Q: What is the target, and how does the starting design sit on it?

A: The target is the large ribosomal subunit protein uL18 from Lachnoclostridium phytofermentans, a protein that binds 5S ribosomal RNA.

Target sequence: MVKKVNKSEVRIKKHNRIRNRFSGTPTRPRLAVFRSNNHMYAQIIDDTVGNTLVSASTLEKGVKAELEKTNDVAAAAMLGTVIAKKALEKGITTVVFDRGGFIYQGKVQALAEAAREAGLNF

The binder is a nanobody, a single antibody domain that reads its target mainly through three loops, CDR1 to CDR3. Residues are numbered straight along each chain.

Starting design: QVQLQESGGGLVQAGGSLRLSCAASGSISSIKNITWYRQAPGKQREWVATMLRNGSAMYASSVEGRFTLSRDNAKNTVYLQMNSLKPEDTAVYYCNLGTRRGRYWGQGTQVTVSS

Predicted complex (target, then binder):
Amino acid sequence: MVKKVNKSEVRIKKHNRIRNRFSGTPTRPRLAVFRSNNHMYAQIIDDTVGNTLVSASTLEKGVKAELEKTNDVAAAAMLGTVIAKKALEKGITTVVFDRGGFIYQGKVQALAEAAREAGLNF
Amino acid sequence: QVQLQESGGGLVQAGGSLRLSCAASGSISSIKNITWYRQAPGKQREWVATMLRNGSAMYASSVEGRFTLSRDNAKNTVYLQMNSLKPEDTAVYYCNLGTRRGRYWGQGTQVTVSS
Repeated sequence: MVKKVNKSEVRIKKHNRIRNRFSGTPTRPRLAVFRSNNHMYAQIIDDTVGNTLVSASTLEKGVKAELEKTNDVAAAAMLGTVIAKKALEKGITTVVFDRGGFIYQGKVQALAEAAREAGLNF
Repeated sequence: QVQLQESGGGLVQAGGSLRLSCAASGSISSIKNITWYRQAPGKQREWVATMLRNGSAMYASSVEGRFTLSRDNAKNTVYLQMNSLKPEDTAVYYCNLGTRRGRYWGQGTQVTVSS
């Protein structure tokens, strides 16, 4: 069976290039964004040791309960606020934003702008 | 250029209340948030609360339900009302403005809660 290149494979290659430019460190860990058809996910990662420091998603009961939909711009903004709050409670104030190969608009932009408004510096 | 002045700290017995003020002056048009941090002796600075641009607030779990943020836009001042104070709330409290270009810190105000 001949395997075609798909959007997931193209996004993975793009993501790898961006990650090399925005590798997370202990003082500036990486805020990474992922989404599926129905949900959004965010992680803050120290790439020097490969550890996820905090994570959040629209699957979490407290987040899902505040939303009518889990995959729209409003959901993305709420997730940005949630990941920022978790980061701040752990003393993380400065991150490098990794948009995961996604274009900086729509949901990705809403997440990032909400995280900045909540107190993350990037 | 932005300048911040905290005030309202002091000595209070456990269970008491204090209201901290953070007055901002200068060019403040690019502010993304106004945040309170605190630092106890020998500890890392910890996040306390953030006033969002839309006027809503977020709180650290350790202070939620006891501390309340409010804002007076006419005075460019944010207030932190601290109720039901505990000895572990003893710290220097810092106001911080977050902008796209960086963070601006006040000099801090001491809060001491005796048992």

Every pose and every verdict here comes from computation; nothing has been measured in a laboratory.

The nanobody sits on two stretches of the target: a helix with T81, K85, L88 and E89, and the chain's end, from R116 through E117 and A118 to G119 and N121. In CDR1, N33 hydrogen-bonds to the backbone of R116. In CDR2, T50 bonds to the backbone of A118, L52 and M58 pack on A118, and R53 forms a salt bridge with E117. In CDR3, R103 bonds to the backbone of G119. From the framework, W47 covers K85, L88 and E89, Y37 rests on T93, and the backbone of S61 bonds to E89.

Q: Label the variant with K to Y at position 32 and M to F at position 58 as gain, loss or neutral for binding.

A: Loss, and a large one by prediction; the starting design stays the running best. K32, in CDR1, only grazes E117, while M58 packs on K85 and A118. With both edits the model finds no reliable pose. Perhaps rigid, aromatic F fits this patch less well than flexible M, but the edits aren't separated.

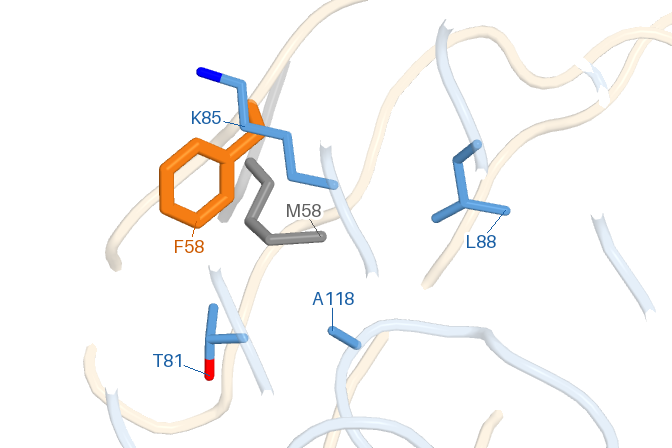
Close-up of M to F at position 58, with the old side chain gray, the new one orange, and target residues T81, K85, L88 and A118 blue. Only one of the repeated predictions is pictured each time, with dashes for its possible hydrogen bonds; the discussion ignores those that don't recur across predictions.

Q: Would the variant with T to A at position 50, Y to A at position 59 and R to S at position 103 bind better or worse than the running best?

A: Neither; it is predicted to bind about the same, so it isn't carried forward. T50 and R103 give up their bonds to the backbones of A118 and G119, and Y59 loses its light touch on K85 and E89. The binder shifts, though: N33 now bonds to N121, and Y37 to the backbone of L88. These new contacts may offset the lost ones.

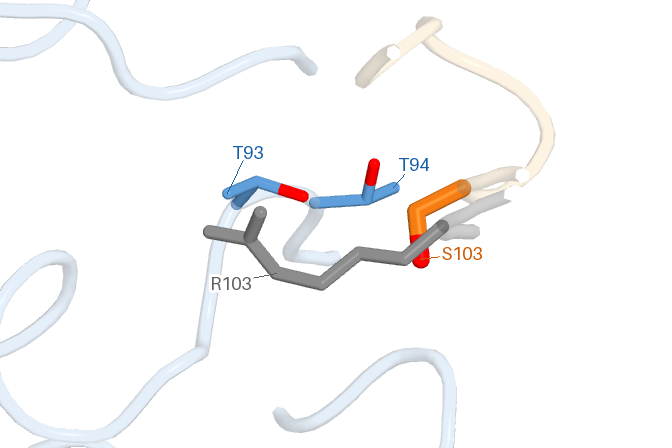
Close-up of R to S at position 103, the old binder laid onto the new pose, with target residues T93 and T94.

Q: True or false: N to V at position 33, together with R to S at position 100, would boost the binder's affinity for the target.

A: False; predicted affinity drops sharply, and the running best stands. N33 bonds to the backbone of R116 and packs on E117, whereas R100, in CDR3, has no steady contact to lose. No dependable pose remains. A likely factor is that V's side chain cannot hydrogen-bond.

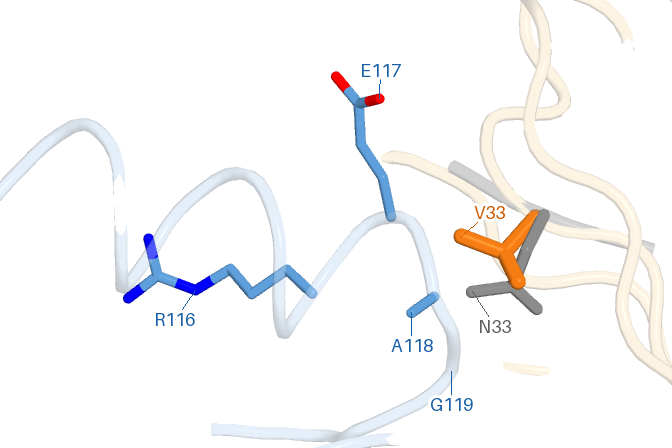
Close-up of N to V at position 33, the variant laid onto the earlier pose, with target residues R116, E117, A118 and G119.

Q: Gain, loss or neutral: N to Y at position 33, L to D at position 52 and R to Q at position 103?

A: A large predicted loss; the running best doesn't change. The edits touch three contacts at once: N33 at R116 and E117, L52 on A118, and R103 at G119. The modelled complex loses its definition. D52 would put a negative charge near E117, a plausible source of repulsion, though any of the three could be responsible.

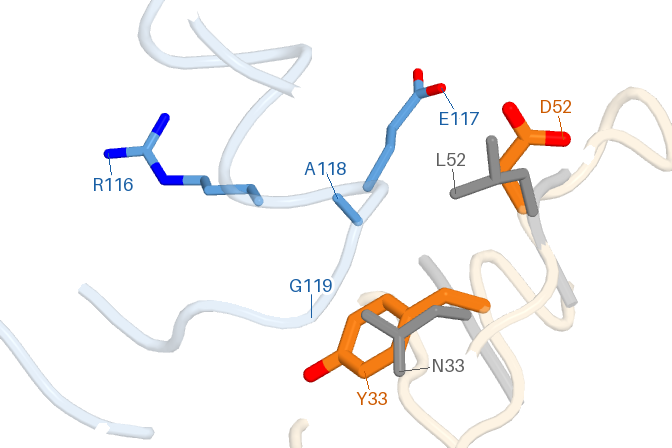
Close-up of N to Y at position 33 and L to D at position 52, the variant laid onto the earlier pose, with target residues R116, E117, A118 and G119.

Q: Is the variant with N to Q at position 33, R to N at position 53 and R to T at position 103 a better or worse binder than the running best?

A: Worse, by prediction, so it is set aside. Q33 bonds to the backbone of G119 instead of R116, T103 packs on T94, and N53 has no steady contact where R53 had its salt bridge with E117. The pose moves, and T50 and M58 no longer pack on A118. Losing the charge pairing at E117 probably hurts, since N is neutral.

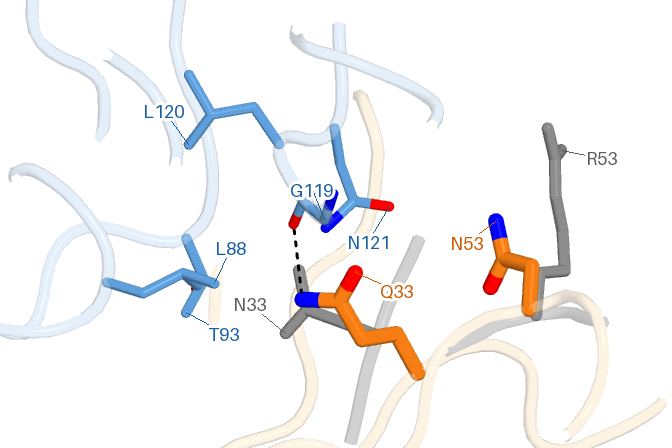
Close-up of N to Q at position 33 and R to N at position 53, the old binder laid onto the new pose, with target residues L88, T93, G119, L120 and N121.

Q: True or false: T to R at position 50 with R to N at position 103 would raise affinity.

A: False; affinity is predicted to fall a long way, and the running best is kept. T50 both bonds to and packs on A118, and R103 bonds to the backbone of G119. After the edits no pose can be trusted. R is far bulkier than T, so crowding at position 50 is a reasonable suspicion, not a proven cause.

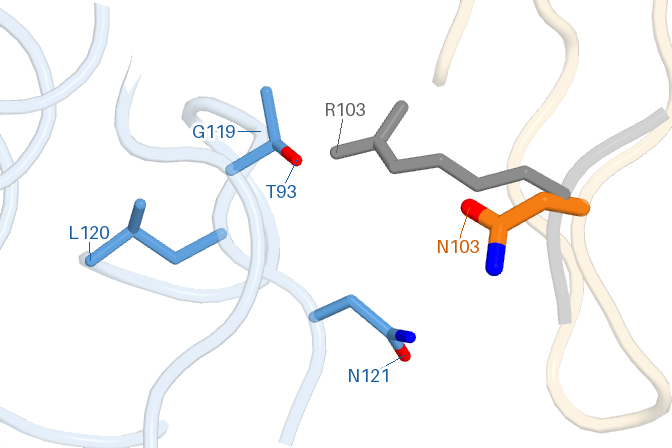
Close-up of R to N at position 103, the variant laid onto the earlier pose, with target residues T93, G119, L120 and N121.

Q: How would you label K to R at position 32, G to N at position 98 and R to Q at position 103: gain, loss or neutral?

A: Gain, by prediction, and this variant becomes the running best. R32 packs on R116 and E117, where K32 only grazed E117. In CDR3, N98 lightly touches G119 and N121, and Q103 bonds to N121. There are costs: N33 drops its bond to R116, and T50 and M58 stop packing on A118. R32's positive charge sits uneasily by R116 but suits E117. The three edits share the credit.

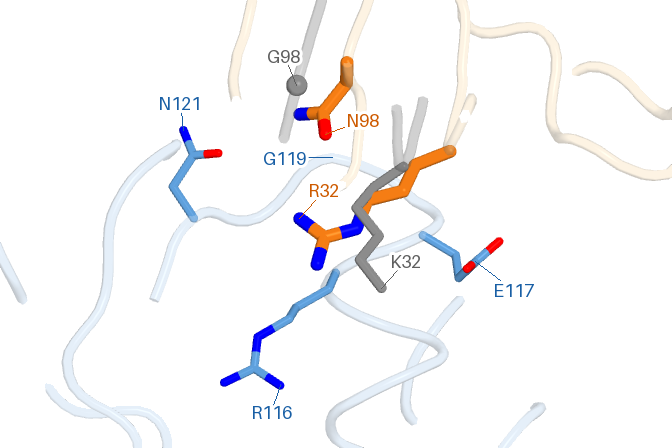
Close-up of K to R at position 32 and G to N at position 98, with target residues R116, E117, G119 and N121.

Q: Would N to L at position 33, T to L at position 50 and R to A at position 53 make a better or worse binder than the running best?

A: Far worse, the model predicts, and the edits are dropped. In the running best, N33 bonds to the backbone of E117, T50 grazes L88 and A118, and R53 holds its salt bridge with E117. The variant yields no credible pose. All three replacements are nonpolar, so neither the bond nor the salt bridge can be remade by those side chains.

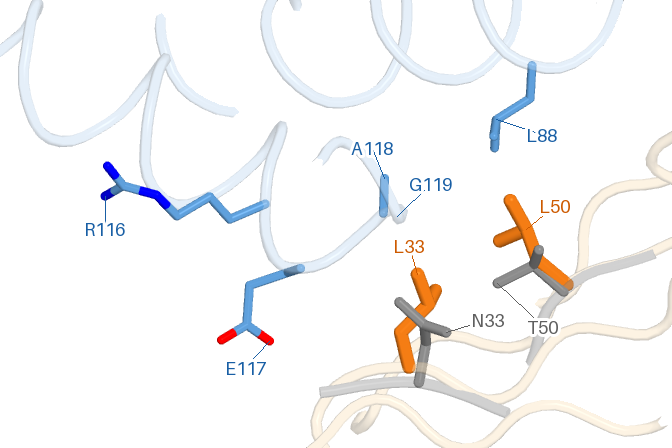
Close-up of N to L at position 33 and T to L at position 50, the variant laid onto the earlier pose, with target residues L88, R116, E117, A118 and G119.

Q: True or false: R to Y at position 32, R to D at position 53 and Y to R at position 59 would together improve affinity.

A: False; a steep drop is predicted, and the running best holds. R32 packs on R116 and E117, R53 pairs with E117, and Y59 brushes K85. The placement becomes unreliable. D53 swaps an attractive charge for one that E117 should repel, and R59 would bring positive charge towards K85.

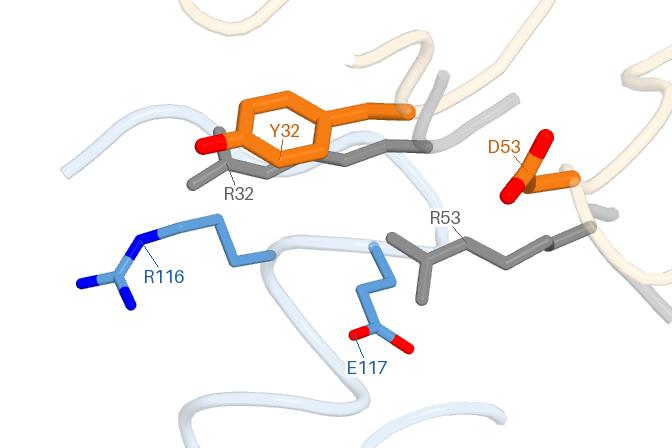
Close-up of R to Y at position 32 and R to D at position 53, with target residues R116 and E117.

Q: Gain, loss or neutral: T to I at position 50, L to F at position 52 and R to N at position 53, all in CDR2?

A: Loss, predicted to be large; nothing is carried forward. T50 touches L88 and A118 lightly, L52 packs on A118, and R53 has its salt bridge with E117. No firm pose survives. Added bulk at 50 and 52 and the missing charge at 53 could each contribute, and this variant cannot rank them.

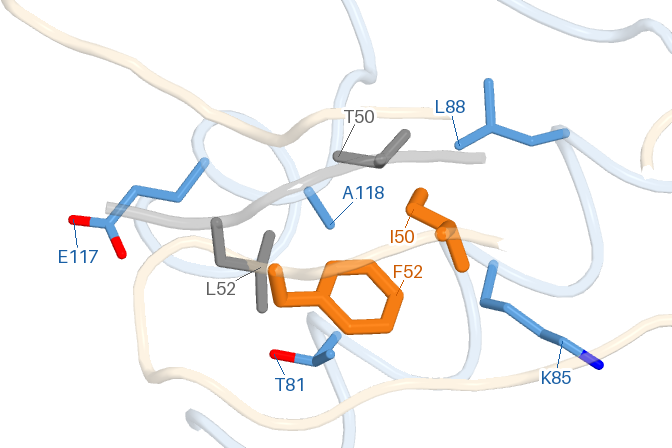
Close-up of T to I at position 50 and L to F at position 52, with target residues T81, K85, L88, E117 and A118.

Q: Does the variant with L to R at position 52 and R to Y at position 101 bind better or worse than the running best?

A: Better, by prediction, and it becomes the running best. L52 only packed on A118; R52 packs on both A118 and E117 and bonds to T81. T50 regains its bond to the backbone of A118, and N33 returns to the backbone of R116. A positive side chain plausibly suits E117 better than L does. Y101, in CDR3, has no steady contact, like R101 before it, so its share is unclear.

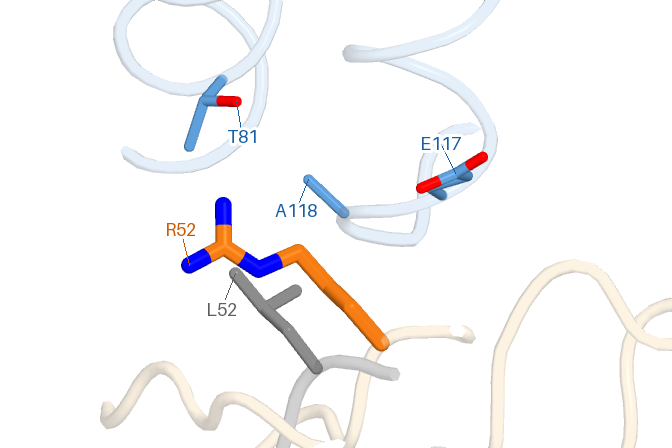
Close-up of L to R at position 52, with target residues T81, E117 and A118.

Q: True or false: R to S at position 53, A to P at position 57 and G to A at position 102 would increase affinity.

A: True; affinity is predicted to go up, and the variant is the new running best. By this stage R53 barely meets E117. S53 bonds to E117 through both its side chain and its backbone, as a small polar residue can. P57 and A102 make no steady contact, before or after, so the interface doesn't show whether they help.

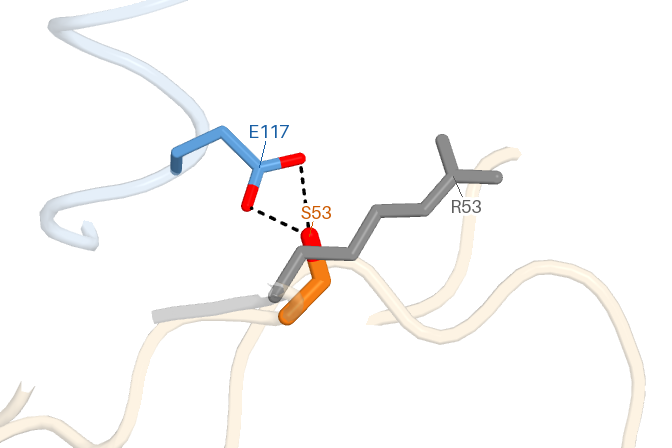
Close-up of R to S at position 53, with target residue E117.

Q: What label fits N to A at position 33 with N to K at position 98?

A: Loss, by prediction; the running best remains. K98 gains a bond to the backbone of G119 and packs on G119 and N121, where N98 only grazed N121. A33, however, merely skims R116, E117 and G119, and the bond to R116's backbone is gone. A's side chain cannot form that bond, which may outweigh what K98 adds.

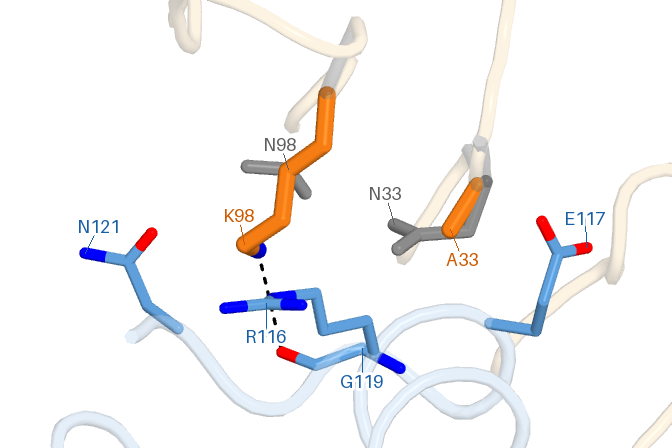
Close-up of N to A at position 33 and N to K at position 98, with target residues R116, E117, G119 and N121.

Q: Better or worse than the running best: R to Y at position 32, I to M at position 34 and N to K at position 98?

A: Much worse, according to the prediction, so the running best stays. Yet the contacts look healthy: Y32 still packs on R116, K98 bonds to the backbone of G119, and N33 gains a bond to the backbone of E117. Position 34 makes no steady contact either way. The listed contacts do not explain this result.

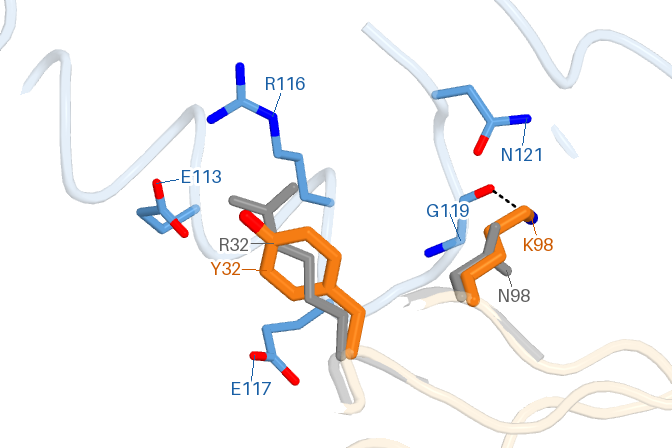
Close-up of R to Y at position 32 and N to K at position 98, with target residues E113, R116, E117, G119 and N121.

Q: True or false: affinity would rise with T to D at position 50, S to P at position 53 and Q to G at position 103.

A: False; it is predicted to fall heavily, and the edits are not kept. T50 bonds to and packs on A118, S53 bonds twice to E117, and Q103 grazes N121. The model cannot place the variant with confidence. D50 adds negative charge near E117, and P53 has no side-chain group to hydrogen-bond, so both are suspects.

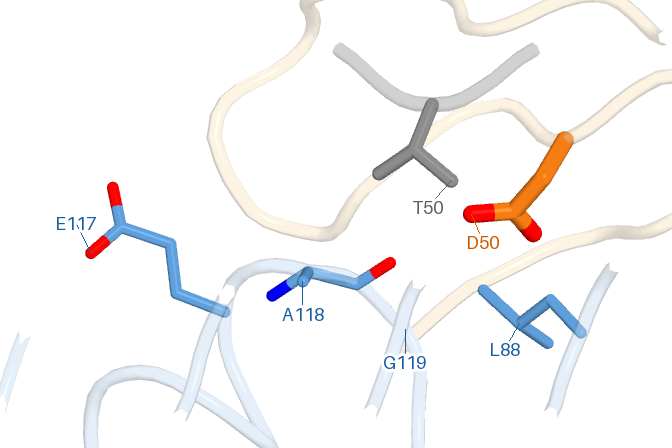
Close-up of T to D at position 50, with target residues L88, E117, A118 and G119.

Q: Gain, loss or neutral: S to D at position 53, N to S at position 54 and N to T at position 98?

A: Neutral; predicted binding is about level, so the running best is unchanged. D53 loses both bonds to E117 and sits near its like charge, while S54 picks up a bond to E117 that N54 lacked. T98 grazes N121 just as N98 did. The exchange at 53 and 54 may roughly cancel.

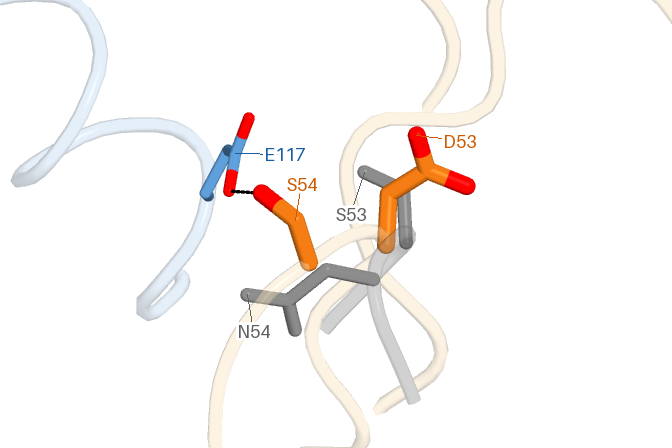
Close-up of S to D at position 53 and N to S at position 54, with target residue E117.

Q: Which design comes out on top?

A: The variant that brought in S53, P57 and A102, on top of the earlier R32, N98, Q103, R52 and Y101. It is predicted to bind far better than the starting design, with a confident modelled interface.

Final design: QVQLQESGGGLVQAGGSLRLSCAASGSISSIRNITWYRQAPGKQREWVATMRSNGSPMYASSVEGRFTLSRDNAKNTVYLQMNSLKPEDTAVYYCNLNTRYAQYWGQGTQVTVSS

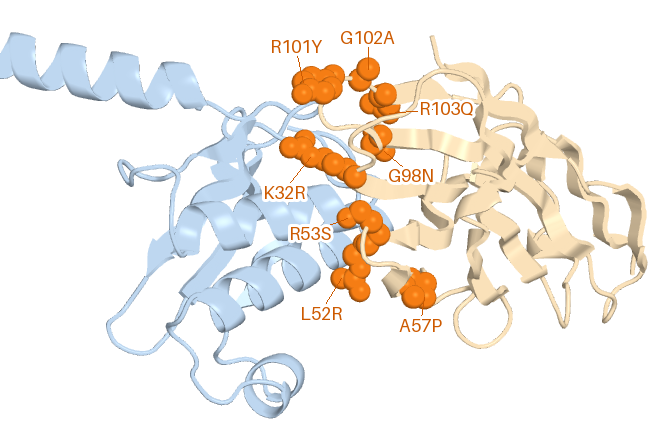
The whole final complex, target pale blue and binder pale orange, with the side chains that differ from the start as orange spheres.

Q: What does this target want from a binder?

A: The predictions favor a polar CDR1 and CDR2 set against the stretch from R116 to A118. Keep N at 33: V, Y, Q, L and A all appear in losing variants, though never alone. Keep small, polar T at 50: R, L, I and D all accompany large losses, and A only breaks even in a shifted pose. At 52, R does well by reaching T81, E117 and A118, while D and F sit in failed variants. At 53, S bonding to E117 looks best; N, A and P come with losses, and D is at best level, when S54 is beside it. At 32, R is favored over Y.

M58 on T81, K85 and A118, and W47 on K85, L88 and E89, supply the packing, and E64 pairs with K85 in the final model. Position 103 is ambiguous, since Q appears in both a losing and a winning variant. At 98, N or T seems safe, while K comes with losses despite its extra contacts. Above all, avoid bulk at 50 and be wary of negative charge near E117.